Mutating a minibinder against an acetamidase

The starting design is a 64-residue minibinder that lays a strand and a helix against an acetamidase from Myxococcota, whose sequence here may cover just one domain.

Target: MFQATLRQHYALEEVDLLVLEETYVGDVGPGDELTVALPDGTEAAFTVHDLAWGSAMNAHNPPLTLIVKGLKGAHPVAGAIVATPL

Starting design: MKLKIEIEIEEEGDRKQYFIRFEADGGYMEFYFSLSDDASMLLFVALMLIMIEYFLRFLERKEQ

Co-folded model of the target and the binder:
Amino acid sequence: MFQATLRQHYALEEVDLLVLEETYVGDVGPGDELTVALPDGTEAAFTVHDLAWGSAMNAHNPPLTLIVKGLKGAHPVAGAIVATPL
Amino acid sequence: MKLKIEIEIEEEGDRKQYFIRFEADGGYMEFYFSLSDDASMLLFVALMLIMIEYFLRFLERKEQ
């Protein structure tokens, strides 16, 4: 349903930001539950709180950053897969 | 190179809707996000930096 590659993660006080590569597929919206792969081989679940998105004259996939809650100190790294749970 | 940034903010209930346009000689990008009224300044700054990086990557791609 939704799958993306993480470009960068920022941990803030109340939310985390997941900056996504423009190669994502599918749809995502506020309230959706997703997972992200962690370096230790496990997954962290989180909830999309909101989106920051863009547009450009010639973009195939708009820039997309997820504003999320529920990561609880998990530290995903660039290249991690962000996806709809199975 | 000159970089222009335009910010428009519209209040909608207890949230602010942001429209941000980055503009330079090679083109422009527009960005949209919504923050609650009590969102931290750090969150706003982080989103701005993320969007600036997206825009700079967009300009670099056009030069090819």

The binder's third strand runs alongside a target strand, with binder E30 and Y32 making backbone hydrogen bonds to target S55 and W53. Its helix covers a largely nonpolar patch that includes target Y10, L12, V15, L17 and V19. All structures and changes in binding described here are computed predictions, not measurements. Each mutant is made from and compared with the baseline, meaning the best design so far.

1. Problem: Binder E30, in the third strand, pairs through its backbone with target S55. What happens when E30→D shortens the side chain but keeps its charge? Solution: The predicted effect is positive, and this mutant becomes the baseline. D30 makes the same backbone hydrogen bond, so the contacts do not explain the gain.

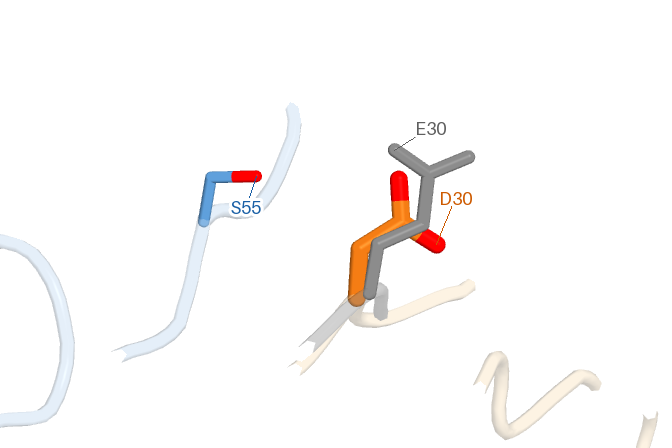
Binder E30→D beside target S55, with the old side chain in gray, the new one in orange and the target in blue. Only one of the repeated predictions is pictured each time, with dashes for its possible hydrogen bonds; the text counts only contacts that most of the models share.

2. Problem: On the binder's helix, Y54 rests against target V19, E22 and P63 and hydrogen-bonds to the backbone of target L20 and L64. How does Y54→D fare? Solution: It scores above the baseline and is carried forward. D54 still touches target P63 and forms a salt bridge with target R7. Binder R57 lies close to that same arginine, so an acid here probably eases the repulsion between the positive charges, enough to outweigh the lost ring.

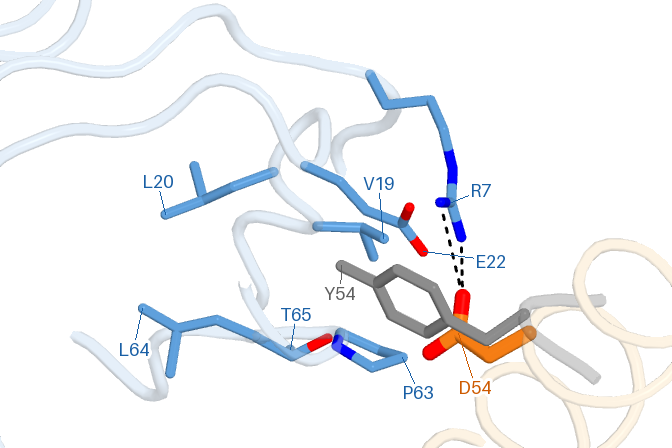
Binder Y54→D among target R7, V19, L20, E22, P63 and L64.

3. Problem: Binder R57 lies against target R7, a like charge, and now also forms a salt bridge with target E21. What does R57→S do? Solution: The mutant scores far below the baseline, so R57 stays. Serine makes no lasting contact with the target, and binder I50 loses touch with target L17. The arginine's salt bridge and packing seem to be worth more than any repulsion it brings.

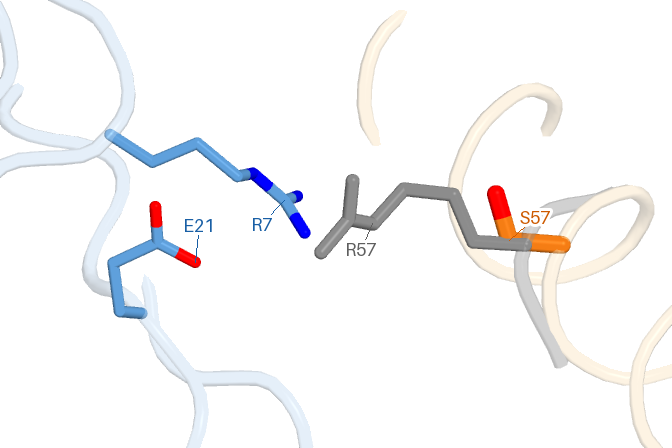
Binder R57→S with target R7 and E21.

4. Problem: Along the binder's helix, L43 sits against target L12, V15 and L17, L47 meets target L17, and E53 grazes target Y10. What comes of combining L43→N, L47→F and E53→I? Solution: The predicted effect is strongly negative, and none is kept. The mutant cannot be placed reliably on the target, so its contacts are unknown. A polar asparagine or a bulky ring could disturb the nonpolar patch, but this mutant cannot single out a cause.

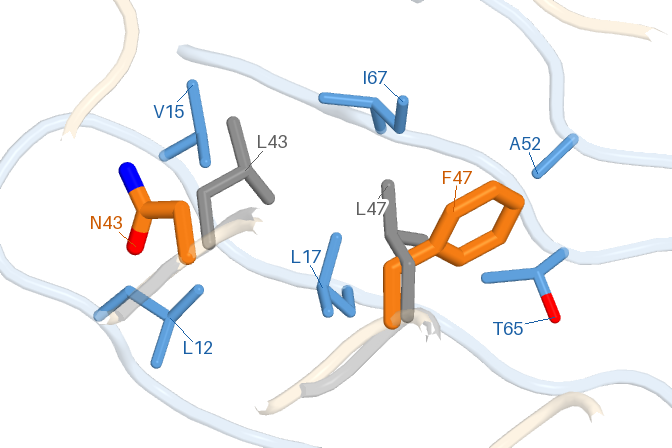
Binder L43→N and L47→F, laid onto the baseline's pose, near target L12, V15, L17 and I67.

5. Problem: Binder L43 covers target L12, V15 and L17, binder F58 leans on target A56, and binder E63, in a loop, has no regular partner. What about L43→Q, F58→Y and E63→K together? Solution: The mutant scores about level with the baseline, which stands. Q43 still reaches target L12 and V15, Y58 only brushes target M57, and K63 remains free. Binder S34 gains a hydrogen bond to target D50. Glutamine's methylene groups may partly stand in for leucine, although gains and losses could also be cancelling.

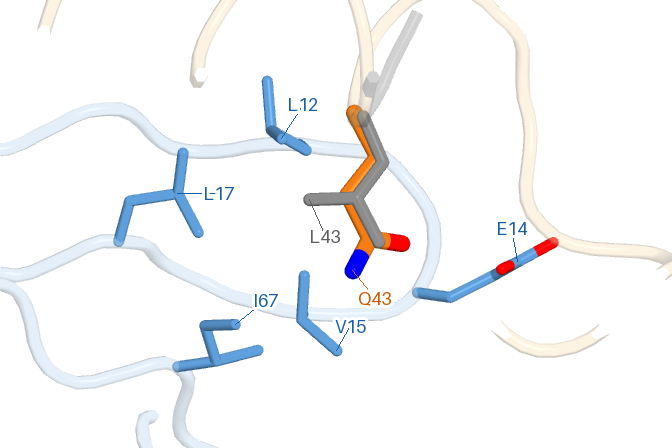
Binder L43→Q with target L12, E14, V15, L17 and I67.

6. Problem: In the binder's third strand, F31 lies over target G54 and P63, and F33 over target A52, while on the helix E53 skims target Y10. Where do F31→L, F33→V and E53→I leave the design? Solution: It scores far below the baseline and is dropped. No dependable arrangement of the complex emerges. Large rings plausibly fill the space above the target's small glycine and alanine better than leucine and valine can. However, E53→I was also in mutant 4 and may share the blame.

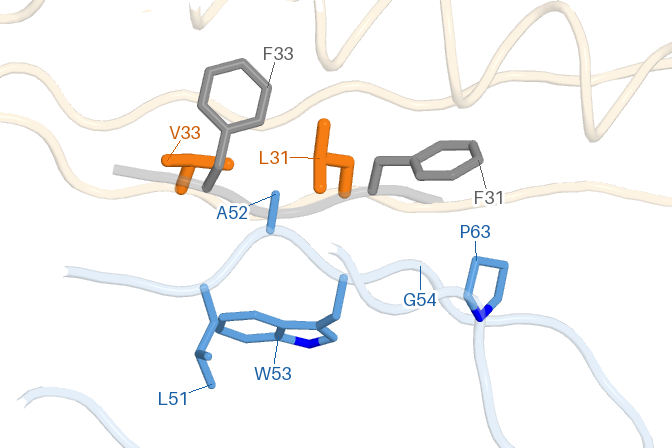
Binder F31→L and F33→V, laid onto the baseline's pose, near target A52, W53, G54 and P63.

7. Problem: Binder I50, on the helix, nestles among target Y10, L17 and V19. What follows from I50→L, which moves a branch without changing the residue's size? Solution: The predicted effect is large and negative, so I50 remains. L50 keeps target Y10 and V19 but loses L17, and binder R57 loses its salt bridge to target E21. New contacts from binder S34 to target D50 and binder L47 to target I67 do not compensate. This site appears to depend on shape as well as on nonpolar character.

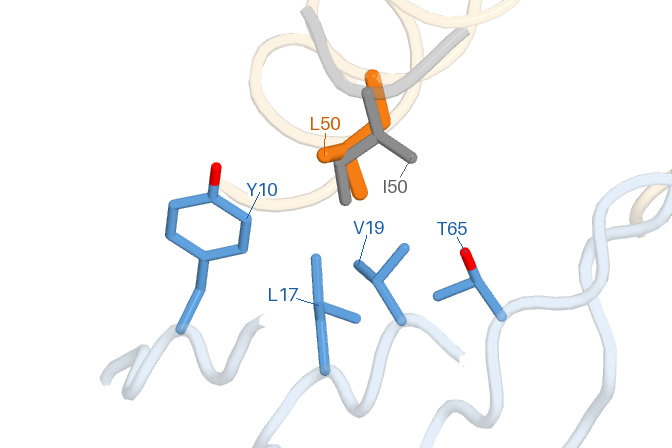
Binder I50→L among target Y10, L17, V19 and T65.

8. Problem: Binder I7, I20 and S36 sit in the first, second and third strands, and none has a lasting contact with the target. What is the effect of I7→V, I20→L and S36→E? Solution: The mutant scores above the baseline, and all three mutations are carried forward. V7 and L20 stay off the target, while E36 hydrogen-bonds to target H49. Glutamate's longer reach is a plausible source of the gain, though the other mutations may contribute through the binder's own fold.

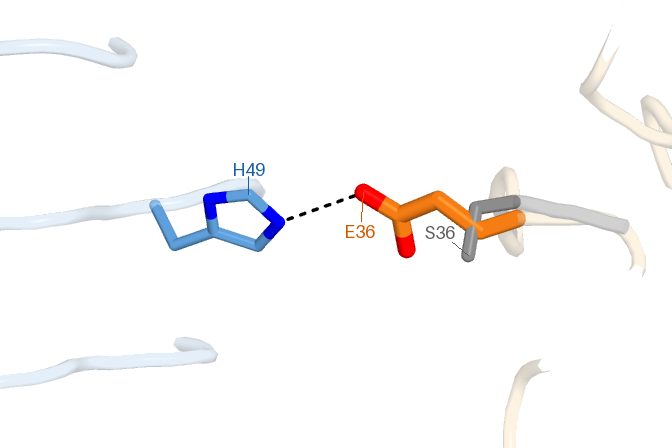
Binder S36→E beside target H49.

9. Problem: In this baseline, binder F31 covers target G54, binder F58 touches target A56, and binder L3 lies in a loop without a target partner. How do L3→V, F31→A and F58→Y fare together? Solution: Their predicted effect is negative, and they are set aside. V3 remains free and Y58 keeps target A56, but A31 only grazes target W53 and G54, and binder M29 loses target P63. A gap left by the missing ring is a likely cause, although F31→A is not tested alone.

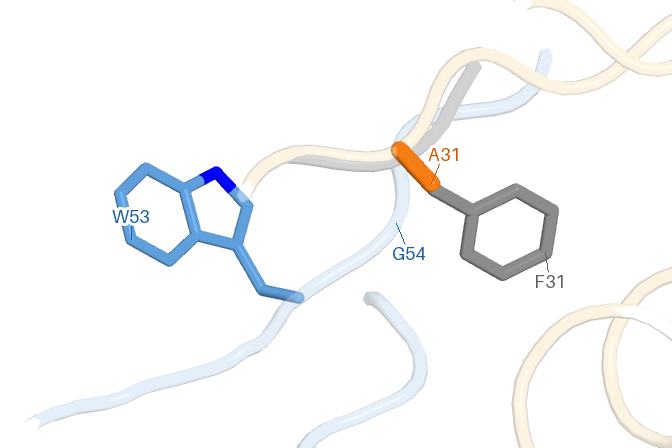
Binder F31→A with target W53 and G54.

10. Problem: Binder R15, in the second strand, forms a salt bridge with target D50. What does R15→H change? Solution: The predicted effect is roughly neutral, and the baseline keeps R15. The shorter, mostly uncharged histidine has no persistent target contact. The salt bridge therefore seems to add little, perhaps because pairing the charges barely repays the cost of taking them out of water.

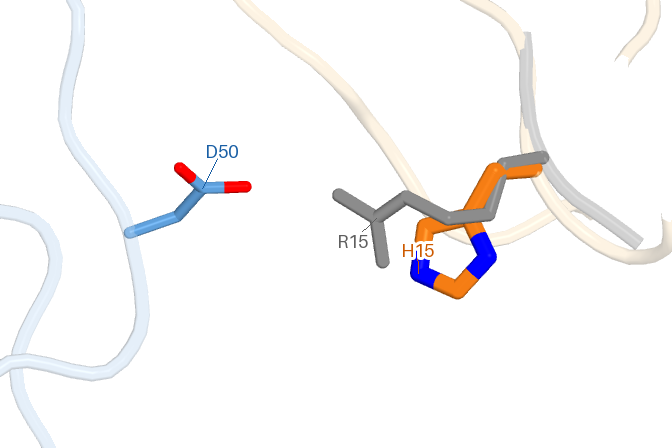
Binder R15→H with target D50.

11. Problem: Binder I5, in the first strand, has no regular target contact, while in the third strand Y28 brushes target A56 and F31 covers target G54. What results from I5→T, Y28→W and F31→A? Solution: This mutant scores below the baseline and is not kept. T5 stays off the target, W28 skims target S55, A56 and M57, and A31 scarcely reaches target W53 and G54. Binder L47 and M51 pick up target I67 and A52, respectively, but binder M29 again loses target P63. The parallel with mutant 9 strengthens the case against F31→A without isolating it.

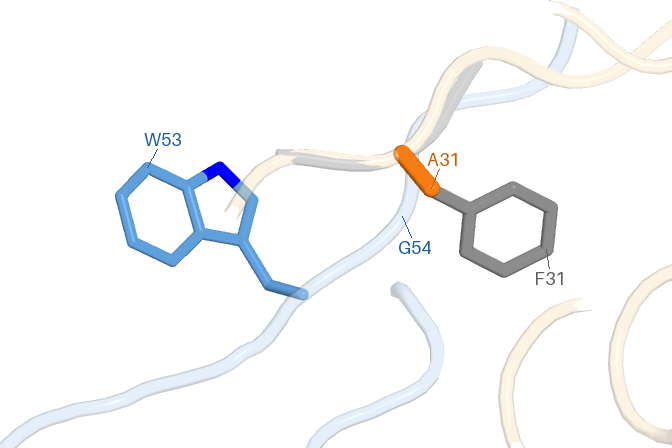
Binder F31→A in this mutant, beside target W53 and G54.

12. Problem: Binder L49 sits on the helix without a consistent target contact. Where does L49→Y score? Solution: It comes out about even with the baseline, so L49 stays. The new ring lies against target Y10, yet an added contact need not improve predicted binding. The contacts do not show why this one brings no gain.

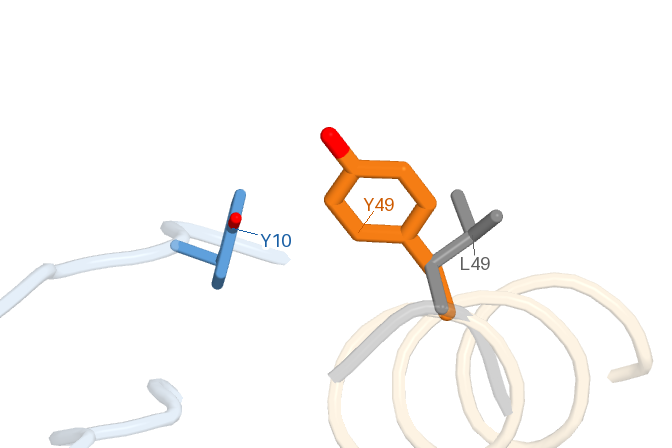
Binder L49→Y with target Y10.

13. Problem: Binder Q17, in the second strand, has no lasting partner on the target. What should we expect from Q17→H? Solution: Predicted binding is essentially unchanged, and the baseline stands. H17 does not engage the target either, which fits an exchange of polar residues away from the interface.

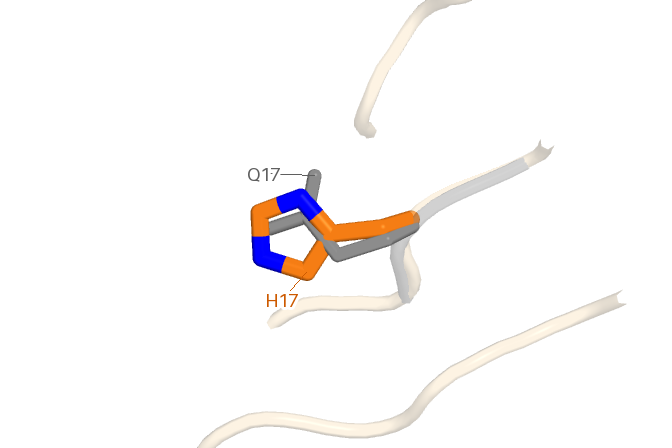
Binder Q17→H, with no target residue close enough to be drawn.

14. Problem: On the binder's helix, L43 meets target L12, V15 and L17, I50 meets target Y10, L17 and V19, and R61 forms a salt bridge with target E22. What happens with L43→R, I50→M and R61→K? Solution: The mutant scores far below the baseline and is discarded. Its position on the target is too uncertain to assign contacts. A charge on the nonpolar patch and a new shape at position 50, already sensitive in mutant 7, are both plausible causes, and R61→K cannot be excluded.

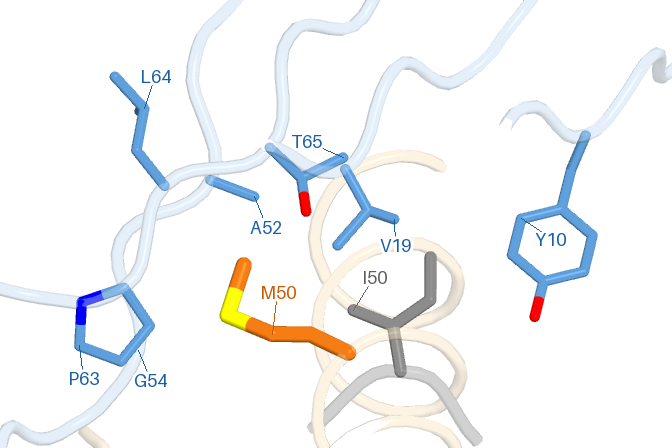
Binder I50→M with target Y10, V19, A52, P63 and T65.

15. Problem: Binder L47 rests against target L17. What does L47→F do on its own? Solution: The predicted effect is strongly negative, and L47 is retained. F47 touches target I67 as well as L17, but binder E36 loses its hydrogen bond to target H49, binder L42 loses target L12, and binder L43 loses target V15. The ring probably acts as a wedge, lifting its neighbours away. This mutation could be enough to account for the drop in mutant 4.

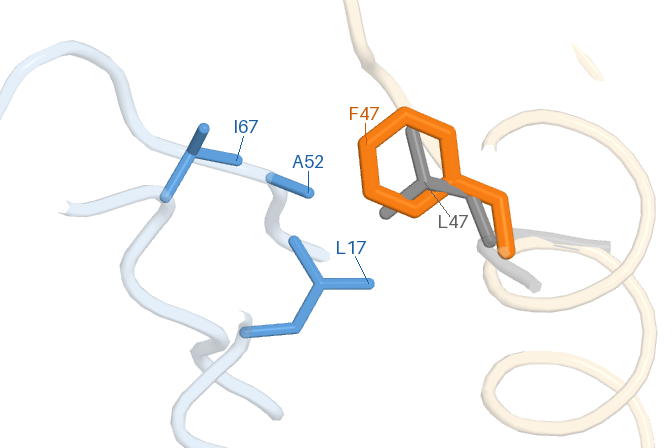
Binder L47→F among target L17, A52 and I67.

16. Problem: Binder F33 lies over target A52, near the acidic target D50. How does F33→K compare with the baseline? Solution: It scores far below, so F33 stays. K33 still touches target A52, forms a salt bridge with target D50 and hydrogen-bonds to the backbone of target L51. Binder F31 and L47 also gain target W53 and I67, respectively. However, binder R15 loses its salt bridge, and binder Y32 loses both its backbone hydrogen bond and its packing with target W53. Since the R15 bridge seemed dispensable in mutant 10, disrupted strand pairing is the likelier cost.

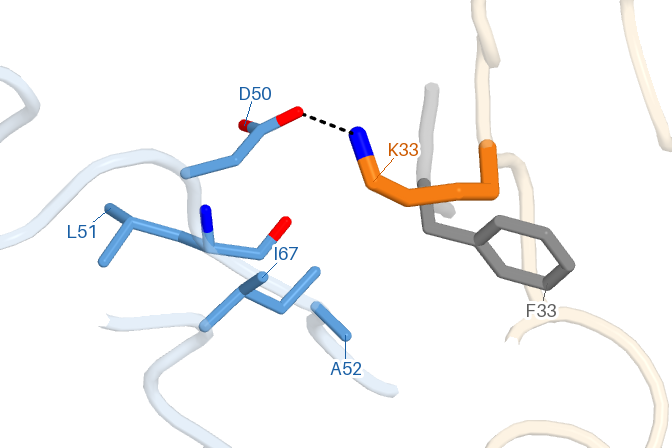
Binder F33→K with target D50, L51, A52 and I67.

17. Problem: Binder R57 lies along target R7 and pairs with target E21. What does R57→Y, a large but uncharged replacement, bring? Solution: The predicted effect is negative, and R57 is kept. Y57 hydrogen-bonds to target E22 but gives up the arginine's contacts. That bond may explain why the loss is milder than with serine, while both mutants suggest that the salt bridge to target E21 matters.

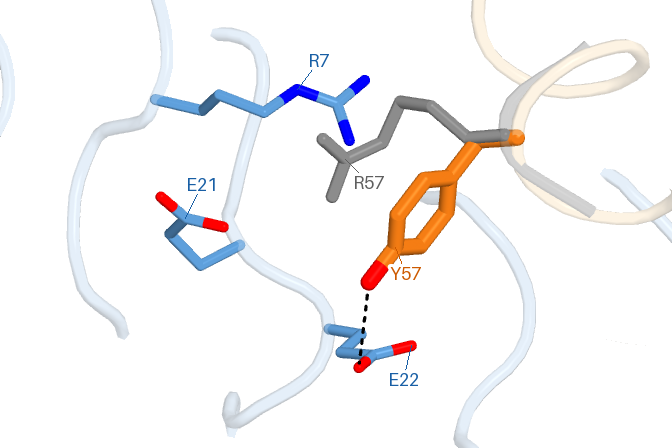
Binder R57→Y with target R7, E21 and E22.

The best design overall is mutant 8, which carries I7→V, I20→L, E30→D, S36→E and Y54→D. In predicted binding, it scores far above the starting design.

Final design: MKLKIEVEIEEEGDRKQYFLRFEADGGYMDFYFSLEDDASMLLFVALMLIMIEDFLRFLERKEQ

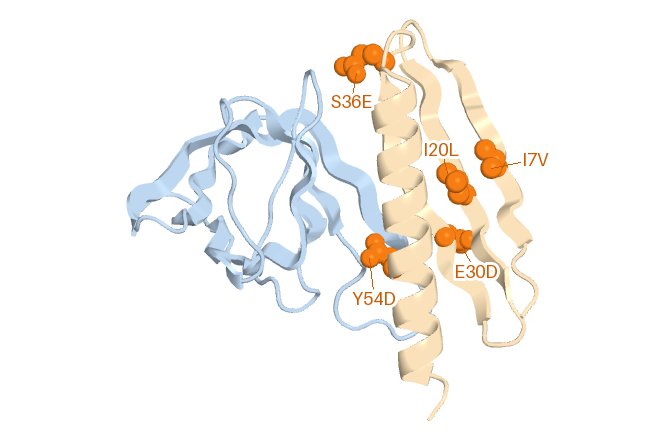
The whole final complex, with the target in pale blue, the binder in pale orange and the side chains that differ from the start as orange spheres.

What, then, does this target want from a binder? Along the strand, the predictions favor intact backbone pairing from binder positions 30 and 32 to target S55 and W53, with aspartate preferred to glutamate at 30. They appear to favor phenylalanines at binder 31 and 33, over the small target G54 and A52. A glutamate at binder 36, reaching target H49, may help, though it is never tested alone.

On the helix, the predictions favor closely fitted aliphatic side chains against the target's nonpolar patch, especially leucine at binder 47 and isoleucine at 50. Leucine suits position 43, with glutamine tolerated in one combination. Farther along, they favor complementary charges, with binder D54 facing target R7 and binder R57 facing target E21. Binder R61 also pairs with target E22, but its separate value is unknown.

The predictions argue against a ring at binder 47, altered branching at 50, lysine at 33, loss of the arginine at 57 and probably a small residue at 31. Several mutants gain contacts and still score below the baseline, so any new contact should be weighed against what it displaces in the strand pairing and the fit of the helix.